# Editing an antibody against TGF-beta-induced protein ig-h3

Our target was a FAS1 domain of bovine transforming growth factor-beta-induced protein ig-h3.

Target sequence, whose residues appear without a prefix: SAKTLFELAADSDVSTAIDLFRQAGLSSHLSGNERLTLLAPMNSVFKDGTPPINARTKNLLLNHMIKDQLASKYLYHGQTLDTLGGRKLRVFVYRNSLCIENSCIAAHDKRGRYGTLFTMDRML

Starting Fv, with heavy (HC) and light (LC) chains each numbered sequentially: VH: QVQLQESGPGLVKPSQTLSLTCSFSGFSLSTNQKGFGWIRQPSGKGLEWLAHINPEDKKEYNPSLKSRLTISKDTSKNQVSLKITSVTAADTAVYFCARAGASGGYLESWGQGTLVTVSS VL: DIQMTQSTSSLSASVGDRVTITCRASQSIDDDLNWYQQKPGKAVKLLIYWASNLQSGVPSRFSGSGSGTDYTLTISSLQQEDFATYFCQQDYDRSLTFGQGTKLEIK

Backbone model:
């Protein structure tokens, strides 16, 4: 697909997360040429509100961006993933779910030209 | 830059065990989060996948050869190895090692290959 | 095993030509199709991964397309350095099978 992460997100029920990236000044990562995977919390994660925009929130959002395009079927239990925010995230493979730290994947492998989108059931 | 280098015996007699080693520069197996595979190519022929090992030591083998193959890694030597038992002339080929993409089965970096000849 | 078929074993073309190389899978592989270039005496080079994603450092004249069982590699304007053998490979399952290769010869 020729779609950017921003374009992939349009049909993925993640508009609140995208707005947070925009408010934090990080929207260039959503339309750029970097090979990334966005771990985007679904809108329902924010039903009780969104965090304020500050340096901590900006770093948290950067930790939702993995420095490669992932394919879910090749993720393995205990794998660590490097983020733009500097945190290393750990993969947990369970019988009926695939999770990155405490956040589990709801929809995976939405492939774009330079980015892949996974929707997540929690904020990291 | 990531570089892979195959090392092998050159010549092996039939019925013996062929041992191959892949050495790496530009990254470390102890921090590497990618898989590695072995591929071979008989002269003038196509590519045949042989084996794959992931960072958690999960091993996968070409089913037609599985009984003869062993893949392993040694993080202290920064090496991945392949053994093929009971070789015949059909095992004569150029052998490549390769690194798989971050979470895909595509082979993003390959060594230059090493020729192994099985001959009496 | 998923069998990958490249129906053309050898293809001749001139510099500047648009060249298309095809690959067919024995079952649908959901765009898990990769293309490689092999030149004599050199390491194999990944060109395209996941059907259409261009690998870093690969010239933009290379592109990939297709879906389901039928995939193509296209070189939009053939250059002399593109003389090589091209292989497709599926990564849909762990059999990781390759096509038999298509040798591109420049007239």
């Amino acid at each position: 697909s020729a779609k950017t992460l921003f374009e992939l997100a349009a049909d993925s029920d993640v508009s609140t997360a995208i707005d947070l990236f925009r408010q934090a000044g990080l929207s260039s990562h959503l339309s750029g040429n970097e090979r990334l995977t966005l771990l985007a919390p679904m809108n329902s994660v924010f039903k009780d509100g969104t965090p304020p925009i500050n340096a901590r929130t900006k770093n948290l959002l950067l930790n939702h961006m993995i420095k490669d395009q992932l394919a879910s079927k090749y993720l393995y239990h205990g794998q660590t993933l490097d983020t733009l925010g500097g945190r290393k995230l750990r993969v947990f493979v369970y019988r009926n779910s695939l999770c990155i730290e405490n956040s589990c994947i709801a929809a995976h492998d939405k492939r774009g030209r330079y980015g892949t989108l996974f929707t997540m059931d929690r904020m990291l | 830059q990531v570089q892979l280098q195959e090392s092998g015996p050159g010549l092996v007699k039939p019925s013996q065990t062929l041992s191959l080693t892949c050495s790496f520069s530009g990254f470390s197996l102890s921090t590497n989060q990618k898989g590695f595979g072995w591929i071979r190519q008989p002269s003038g022929k196509g590519l045949e996948w042989l084996a794959h090992i992931n960072p958690e030591d999960k091993k996968e083998y070409n089913p037609s050869l599985k009984s003869r193959l062993t893949i392993s890694k040694d993080t202290s030597k920064n090496q991945v190895s392949l053994k093929i038992t009971s070789v015949t002339a059909a095992d004569t080929a150029v052998y490549f090692c390769a690194r798989a993409g971050a979470s895909g089965g595509y082979l993003e970096s390959w060594g230059q290959g090493t020729l192994v000849t099985v001959s009496s | 095993d998923i069998q990958m078929t490249q129906s053309t074993s050898s293809l001749s073309a001139s510099v500047g030509d648009r060249v298309t190389i095809t690959c067919r899978a024995s079952q649908s592989i959901d765009d898990d199709l990769n293309w490689y270039q092999q030149k004599p005496g050199k390491a194999v080079k990944l060109l395209i991964y996941w059907a259409s994603n261009l690998q870093s450092g690969v010239p933009s004249r290379f592109s990939g397309s297709g879906s389901g069982t039928d995939y193509t590699l296209t070189i939009s304007s053939l250059q002399q350095e593109d003389f090589a053998t091209y292989f497709c490979q599926q990564d849909y399952d762990r059999s990781l099978t390759f096509g038999q290769g298509t040798k591109l010869e420049i007239k």

Every structure and binding effect here was computed, and none was measured.

## Candidate 1

Given HC A102Y, the model expected unaltered binding. The tyrosine kept alanine's contact with D68 and added a hydrogen bond to D82. Next door, however, HC S103 let go of A71 and Y74, perhaps cancelling the benefit.

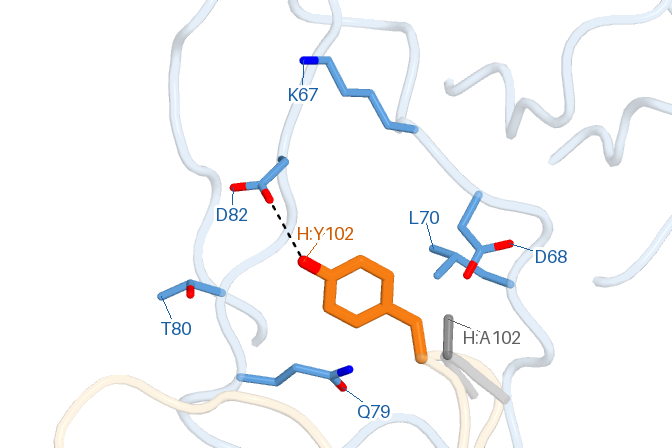
HC A102Y near D68 and D82, with the old side chain gray, the new one orange and target residues blue. In every panel, a dashed line is a polar contact in that particular model; the text goes by what most predictions agree on, which may be fewer bonds.

## Candidate 2

HC S103F + LC N53Y + LC D91I brought a large predicted affinity loss. The original residues had hydrogen-bonded to A71, Q69, K73 and Y74. The edited antibody could not be placed reliably, so contacts could not explain the loss.

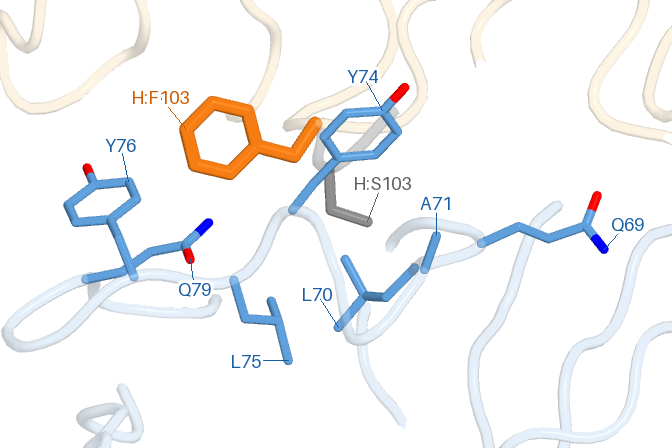
HC S103F near L70, A71 and Y74.

## Candidate 3

HC Q33A was predicted to be indistinguishable from the running best, still our starting design. Glutamine had only grazed Y76, Q79 and T80, and alanine still grazed T80, so there was apparently little to lose.

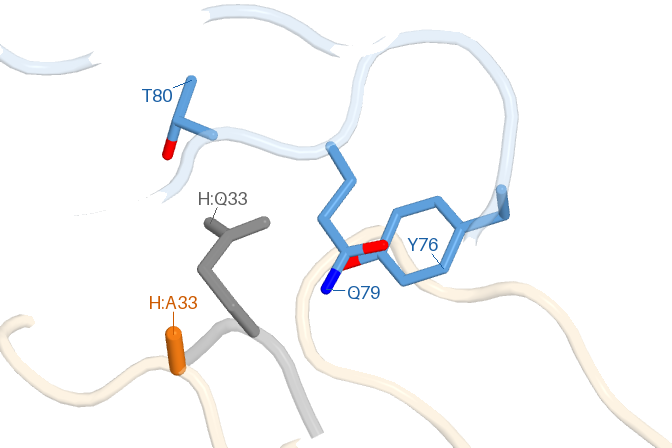
HC Q33A near Y76, Q79 and T80.

## Candidate 4

LC R94H matched the running best in predicted binding. Histidine lay against Y74 as arginine had, suggesting that this contact did not need a long, charged side chain.

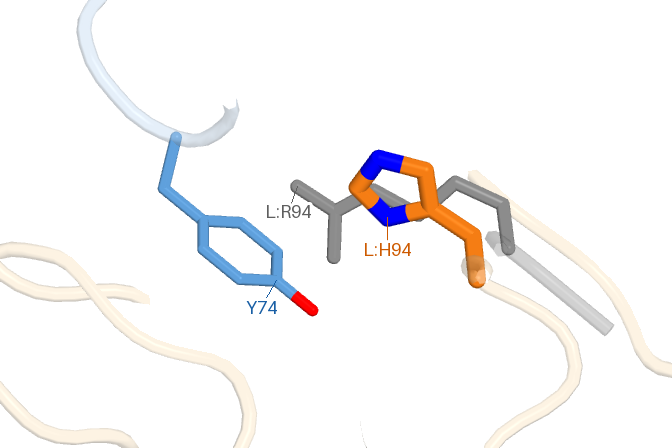
LC R94H beside Y74.

## Candidate 5

With HC E56G, we could expect much the same binding. Glutamate had rested against Y76 and H77, whereas glycine only brushed Y76. That packing seemed dispensable.

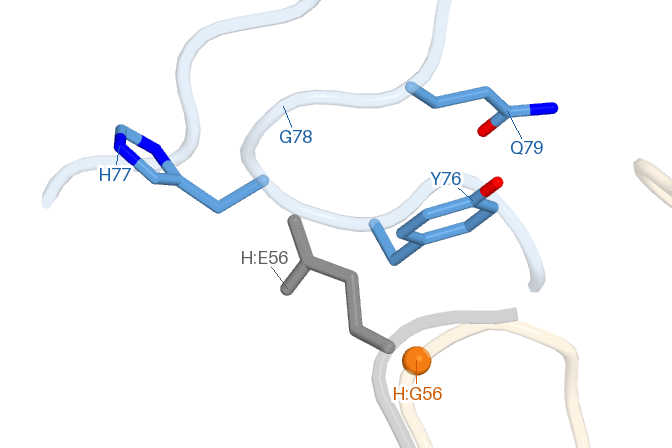
HC E56G near Y76 and H77.

## Candidate 6

LC D31Q registered as roughly neutral for computed affinity. Both residues only skimmed R111, so the negative charge probably contributed little.

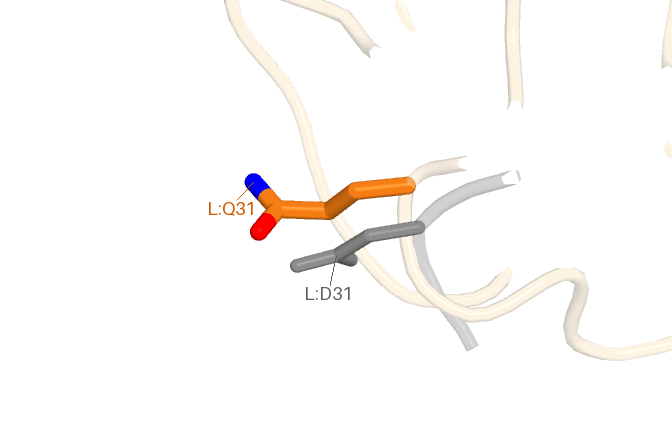
LC D31Q, with no target residue close enough to draw.

## Candidate 7

HC S103F alone was predicted to bind more loosely than the running best. Serine had nestled against L70, A71 and Y74, hydrogen-bonding to the A71 backbone. Phenylalanine again left the binding geometry uncertain, so crowding was only a guess.

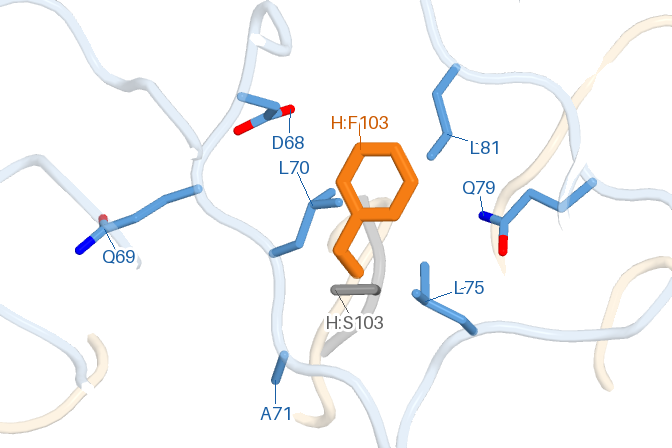
HC S103F near L70, A71 and L75.

## Candidate 8

HC S103A + LC D91E + LC R94L drew level with the running best in the predictions. Alanine met L70, Y74 and L75 and bonded to A71 backbone to backbone. Glutamate added a hydrogen bond to Y74, and leucine preserved the packing there. LC Q55 lost its bond to R35, so gains and losses may have balanced.

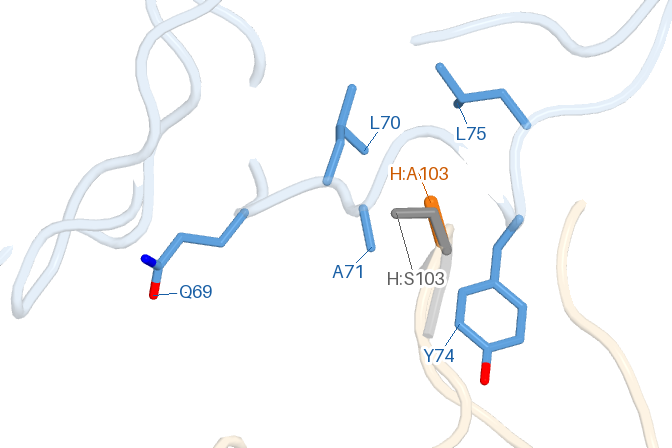
HC S103A near L70, A71, Y74 and L75.

## Candidate 9

Given HC K34N + LC N53Y + LC R94F, the model expected diminished binding. Tyrosine kept the Q69 bond and reached G112 and R113, while phenylalanine stayed against Y74. But HC position 34 lost its faint contact with acidic D68, and HC S103 left A71 and Y74. We could not single out a culprit.

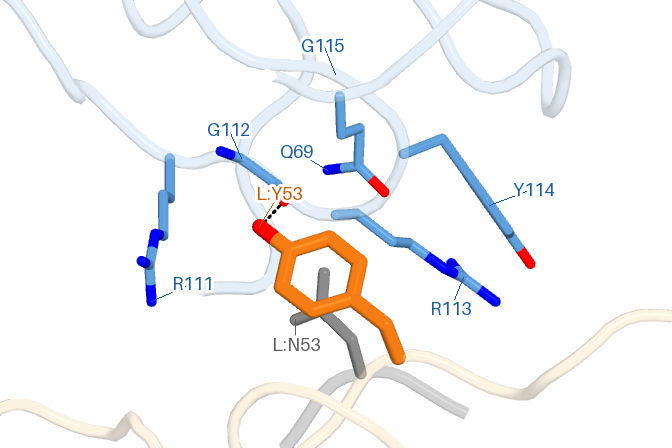
LC N53Y near Q69, G112 and R113.

## Candidate 10

HC S103I brought a predicted affinity loss. Isoleucine touched L70 and Q79 but gave up serine's A71 bond and Y74 contact. Its branched bulk plausibly kept the loop from settling against the target backbone.

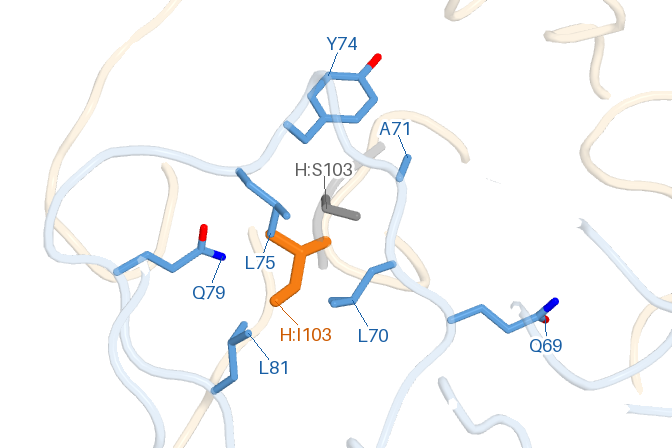
HC S103I near L70, A71 and Q79.

## Candidate 11

HC E56D + HC E60Y + HC S103A was predicted to bind about as tightly as the running best. Aspartate kept Y76 but lost H77, and HC position 60 made no lasting contact before or after. This time alanine only brushed Q69, A71 and Y74, suggesting that its fit depended on its surroundings.

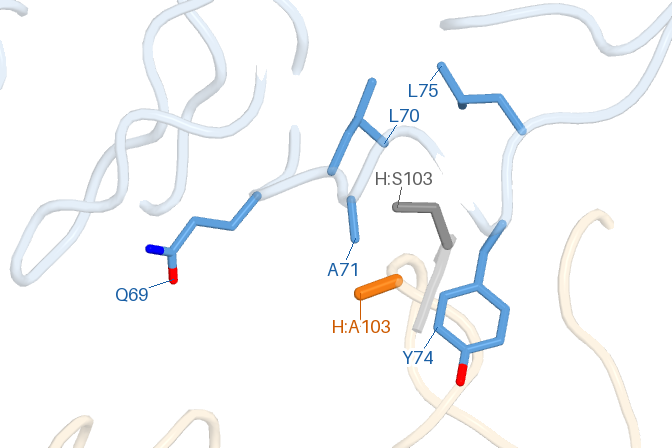
HC S103A near Q69, A71 and Y74.

## Candidate 12

HC N54F + HC E56N + HC G104S outperformed the starting design in predicted binding and became the running best. Where HC N54 had grazed Y76, phenylalanine packed against Y74, pairing two aromatic side chains. HC N56 added a bond from its backbone to Y76, while HC position 104 still only skimmed Y74. Either new contact might have helped, but the edits came together.

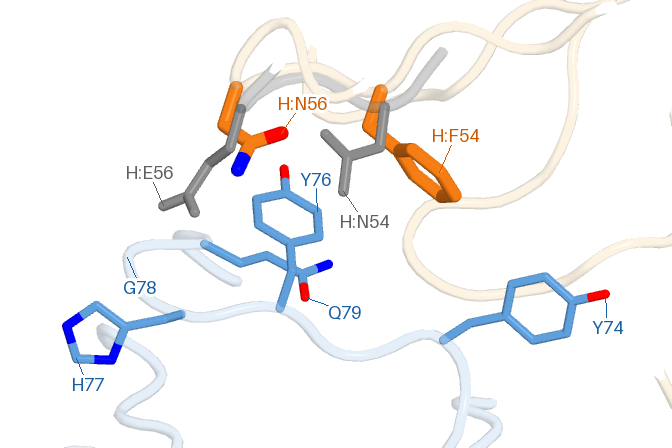
HC N54F + HC E56N near Y74, Y76 and H77.

## Candidate 13

With HC F54N + HC N56D + HC S104G, expected binding was essentially unaltered, and the running best stayed. The phenylalanine's contact with Y74 vanished, aspartate still leaned on Y76, and glycine grazed Y74. Notice that two edits were undone without clear cost, which cautioned against crediting the aromatic ring alone.

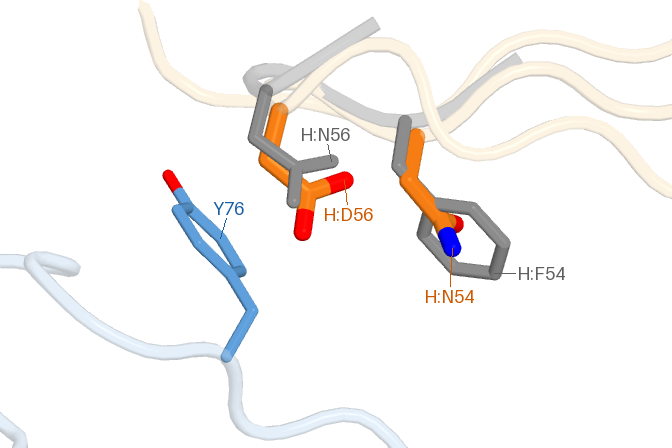
HC F54N + HC N56D near Y76, with the old binder laid onto the new pose.

## Candidate 14

HC N56V + HC S103V + LC N53Y produced a steep drop in computed affinity. HC V56 traded the Y76 hydrogen bond for wider packing, HC V103 kept its backbone bond to A71 but lost serine's bond to Q79, and LC Y53 kept the G112 bond but lost that to R113. Elsewhere, HC Y106 and HC E108 lost their bonds to R35. The extra nonpolar contact may not have repaid these polar losses.

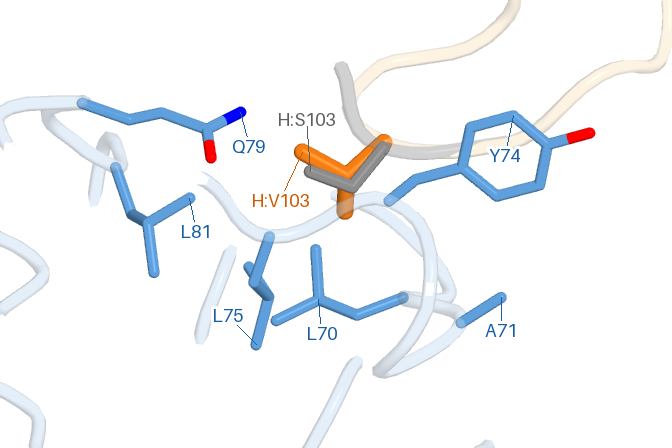
HC S103V near L70, A71, Y74 and L75.

## Candidate 15

HC S103A alone was predicted to bind far more tightly than the running best, and it was carried forward. Alanine kept the backbone bond to A71 and the packing against Y74 and L75, dropped the Q79 bond and added L70. A methyl group probably suited this tight, largely nonpolar spot better than serine's polar side chain. In candidates 8 and 11, the different background or companion edits may have hidden that benefit.

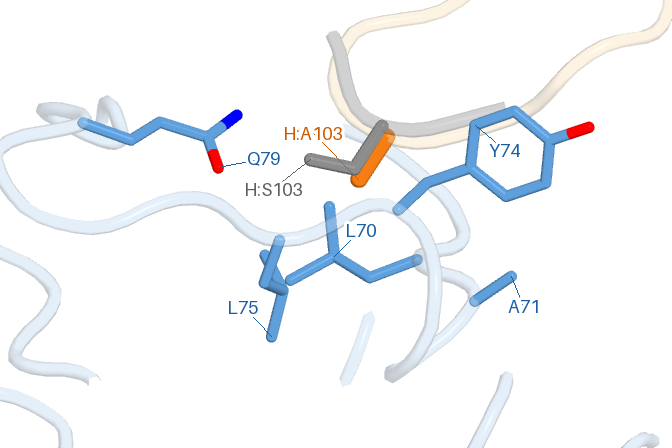
HC S103A among L70, A71, Y74, L75 and Q79.

## Candidate 16

Given HC G105L, the model expected weaker binding. Leucine pressed against Y74, which glycine had hardly reached, but HC Q33 lost T80 and D82. The added bulk may have displaced neighbouring loops, or this loop may have needed glycine's flexibility.

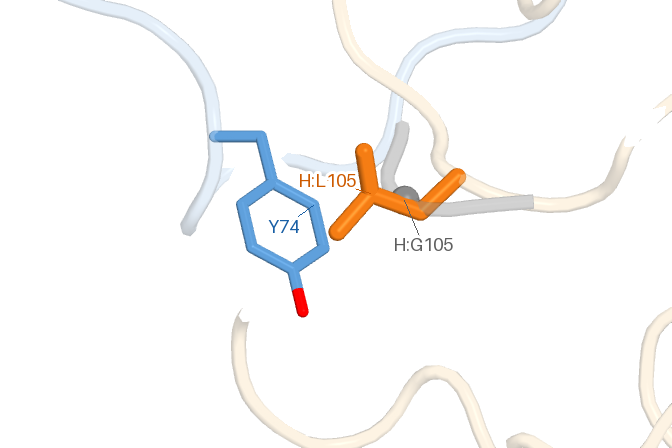
HC G105L beside Y74.

## Candidate 17

HC N56D + LC D91E brought a predicted affinity gain and became the running best. Aspartate exchanged Y76 packing for a hydrogen bond to the T80 backbone, a natural partner for a carboxylate. LC E91 kept its backbone bond to Y74, while LC Y49 and LC L54 gained bonds to Y114 and R113. Both new residues had appeared in neutral combinations, so neither earned sole credit.

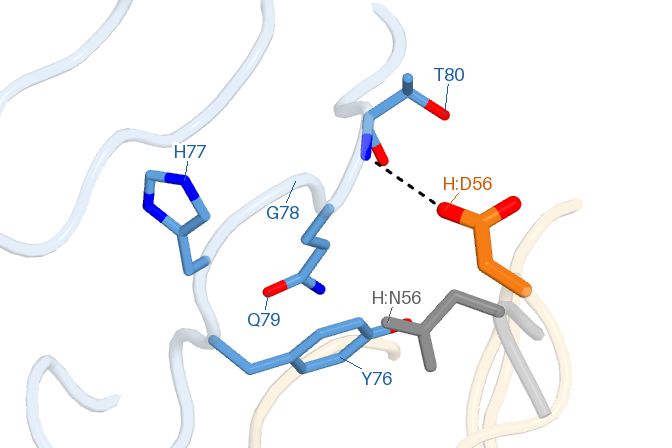
HC N56D near Y76, Q79 and T80.

## Candidate 18

LC R94L matched the running best in predicted binding and was not kept. Leucine lost arginine's bond to the K73 backbone but still lay against Y74, which apparently sufficed.

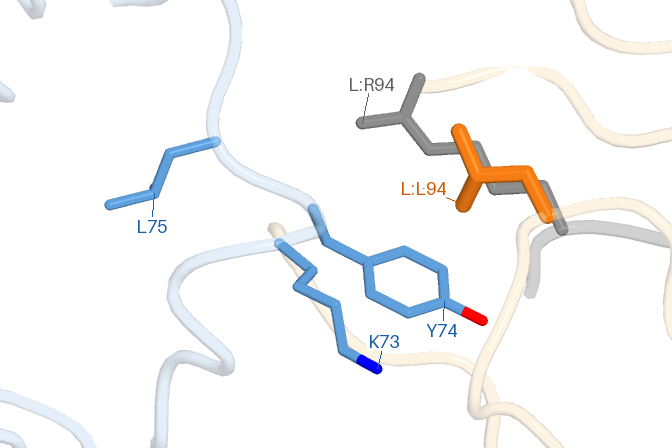
LC R94L near K73, Y74 and L75.

## What this target wants from a binder

Candidate 17 was the overall best, with far better predicted binding than the start. It carried HC N54F + HC E56D + HC S103A + HC G104S + LC D91E.

Its sequence: VH: QVQLQESGPGLVKPSQTLSLTCSFSGFSLSTNQKGFGWIRQPSGKGLEWLAHIFPDDKKEYNPSLKSRLTISKDTSKNQVSLKITSVTAADTAVYFCARAGAASGYLESWGQGTLVTVSS VL: DIQMTQSTSSLSASVGDRVTITCRASQSIDDDLNWYQQKPGKAVKLLIYWASNLQSGVPSRFSGSGSGTDYTLTISSLQQEDFATYFCQQEYDRSLTFGQGTKLEIK

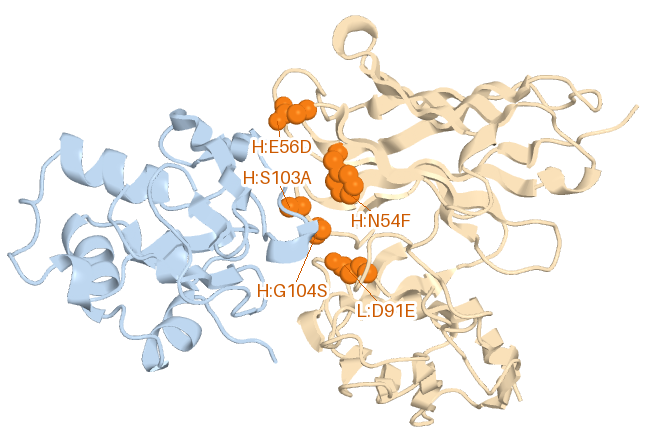
The final complex, with the target pale blue, the binder pale orange and changed side chains as orange spheres.

So what did the predictions favor? Most clearly, they favored a small residue at HC position 103, with its backbone bonded to A71. Alanine gave the only gain traced to a single edit.

Around it, HC F54 and LC R94 packed against Y74, the backbones of LC E91 and LC Y92 bonded to Y74 and K73, and HC D56 reached T80. LC Y49 and LC W50 laid aromatic side chains against Q69. Charges were paired too: LC D32 with K73 and R111, HC K34 with D68, and HC E108 with R35, although none of these pairs was tested alone.

The predictions tolerated histidine or leucine at LC position 94 and even glycine at HC position 56. They argued against phenylalanine, isoleucine and possibly valine at HC position 103, and against leucine at HC position 105. LC N53Y appeared only in losing combinations, leaving it suspect but unproven. Overall, they favored compact side chains at HC positions 103 to 105, surrounded by aromatic packing and matched polar partners.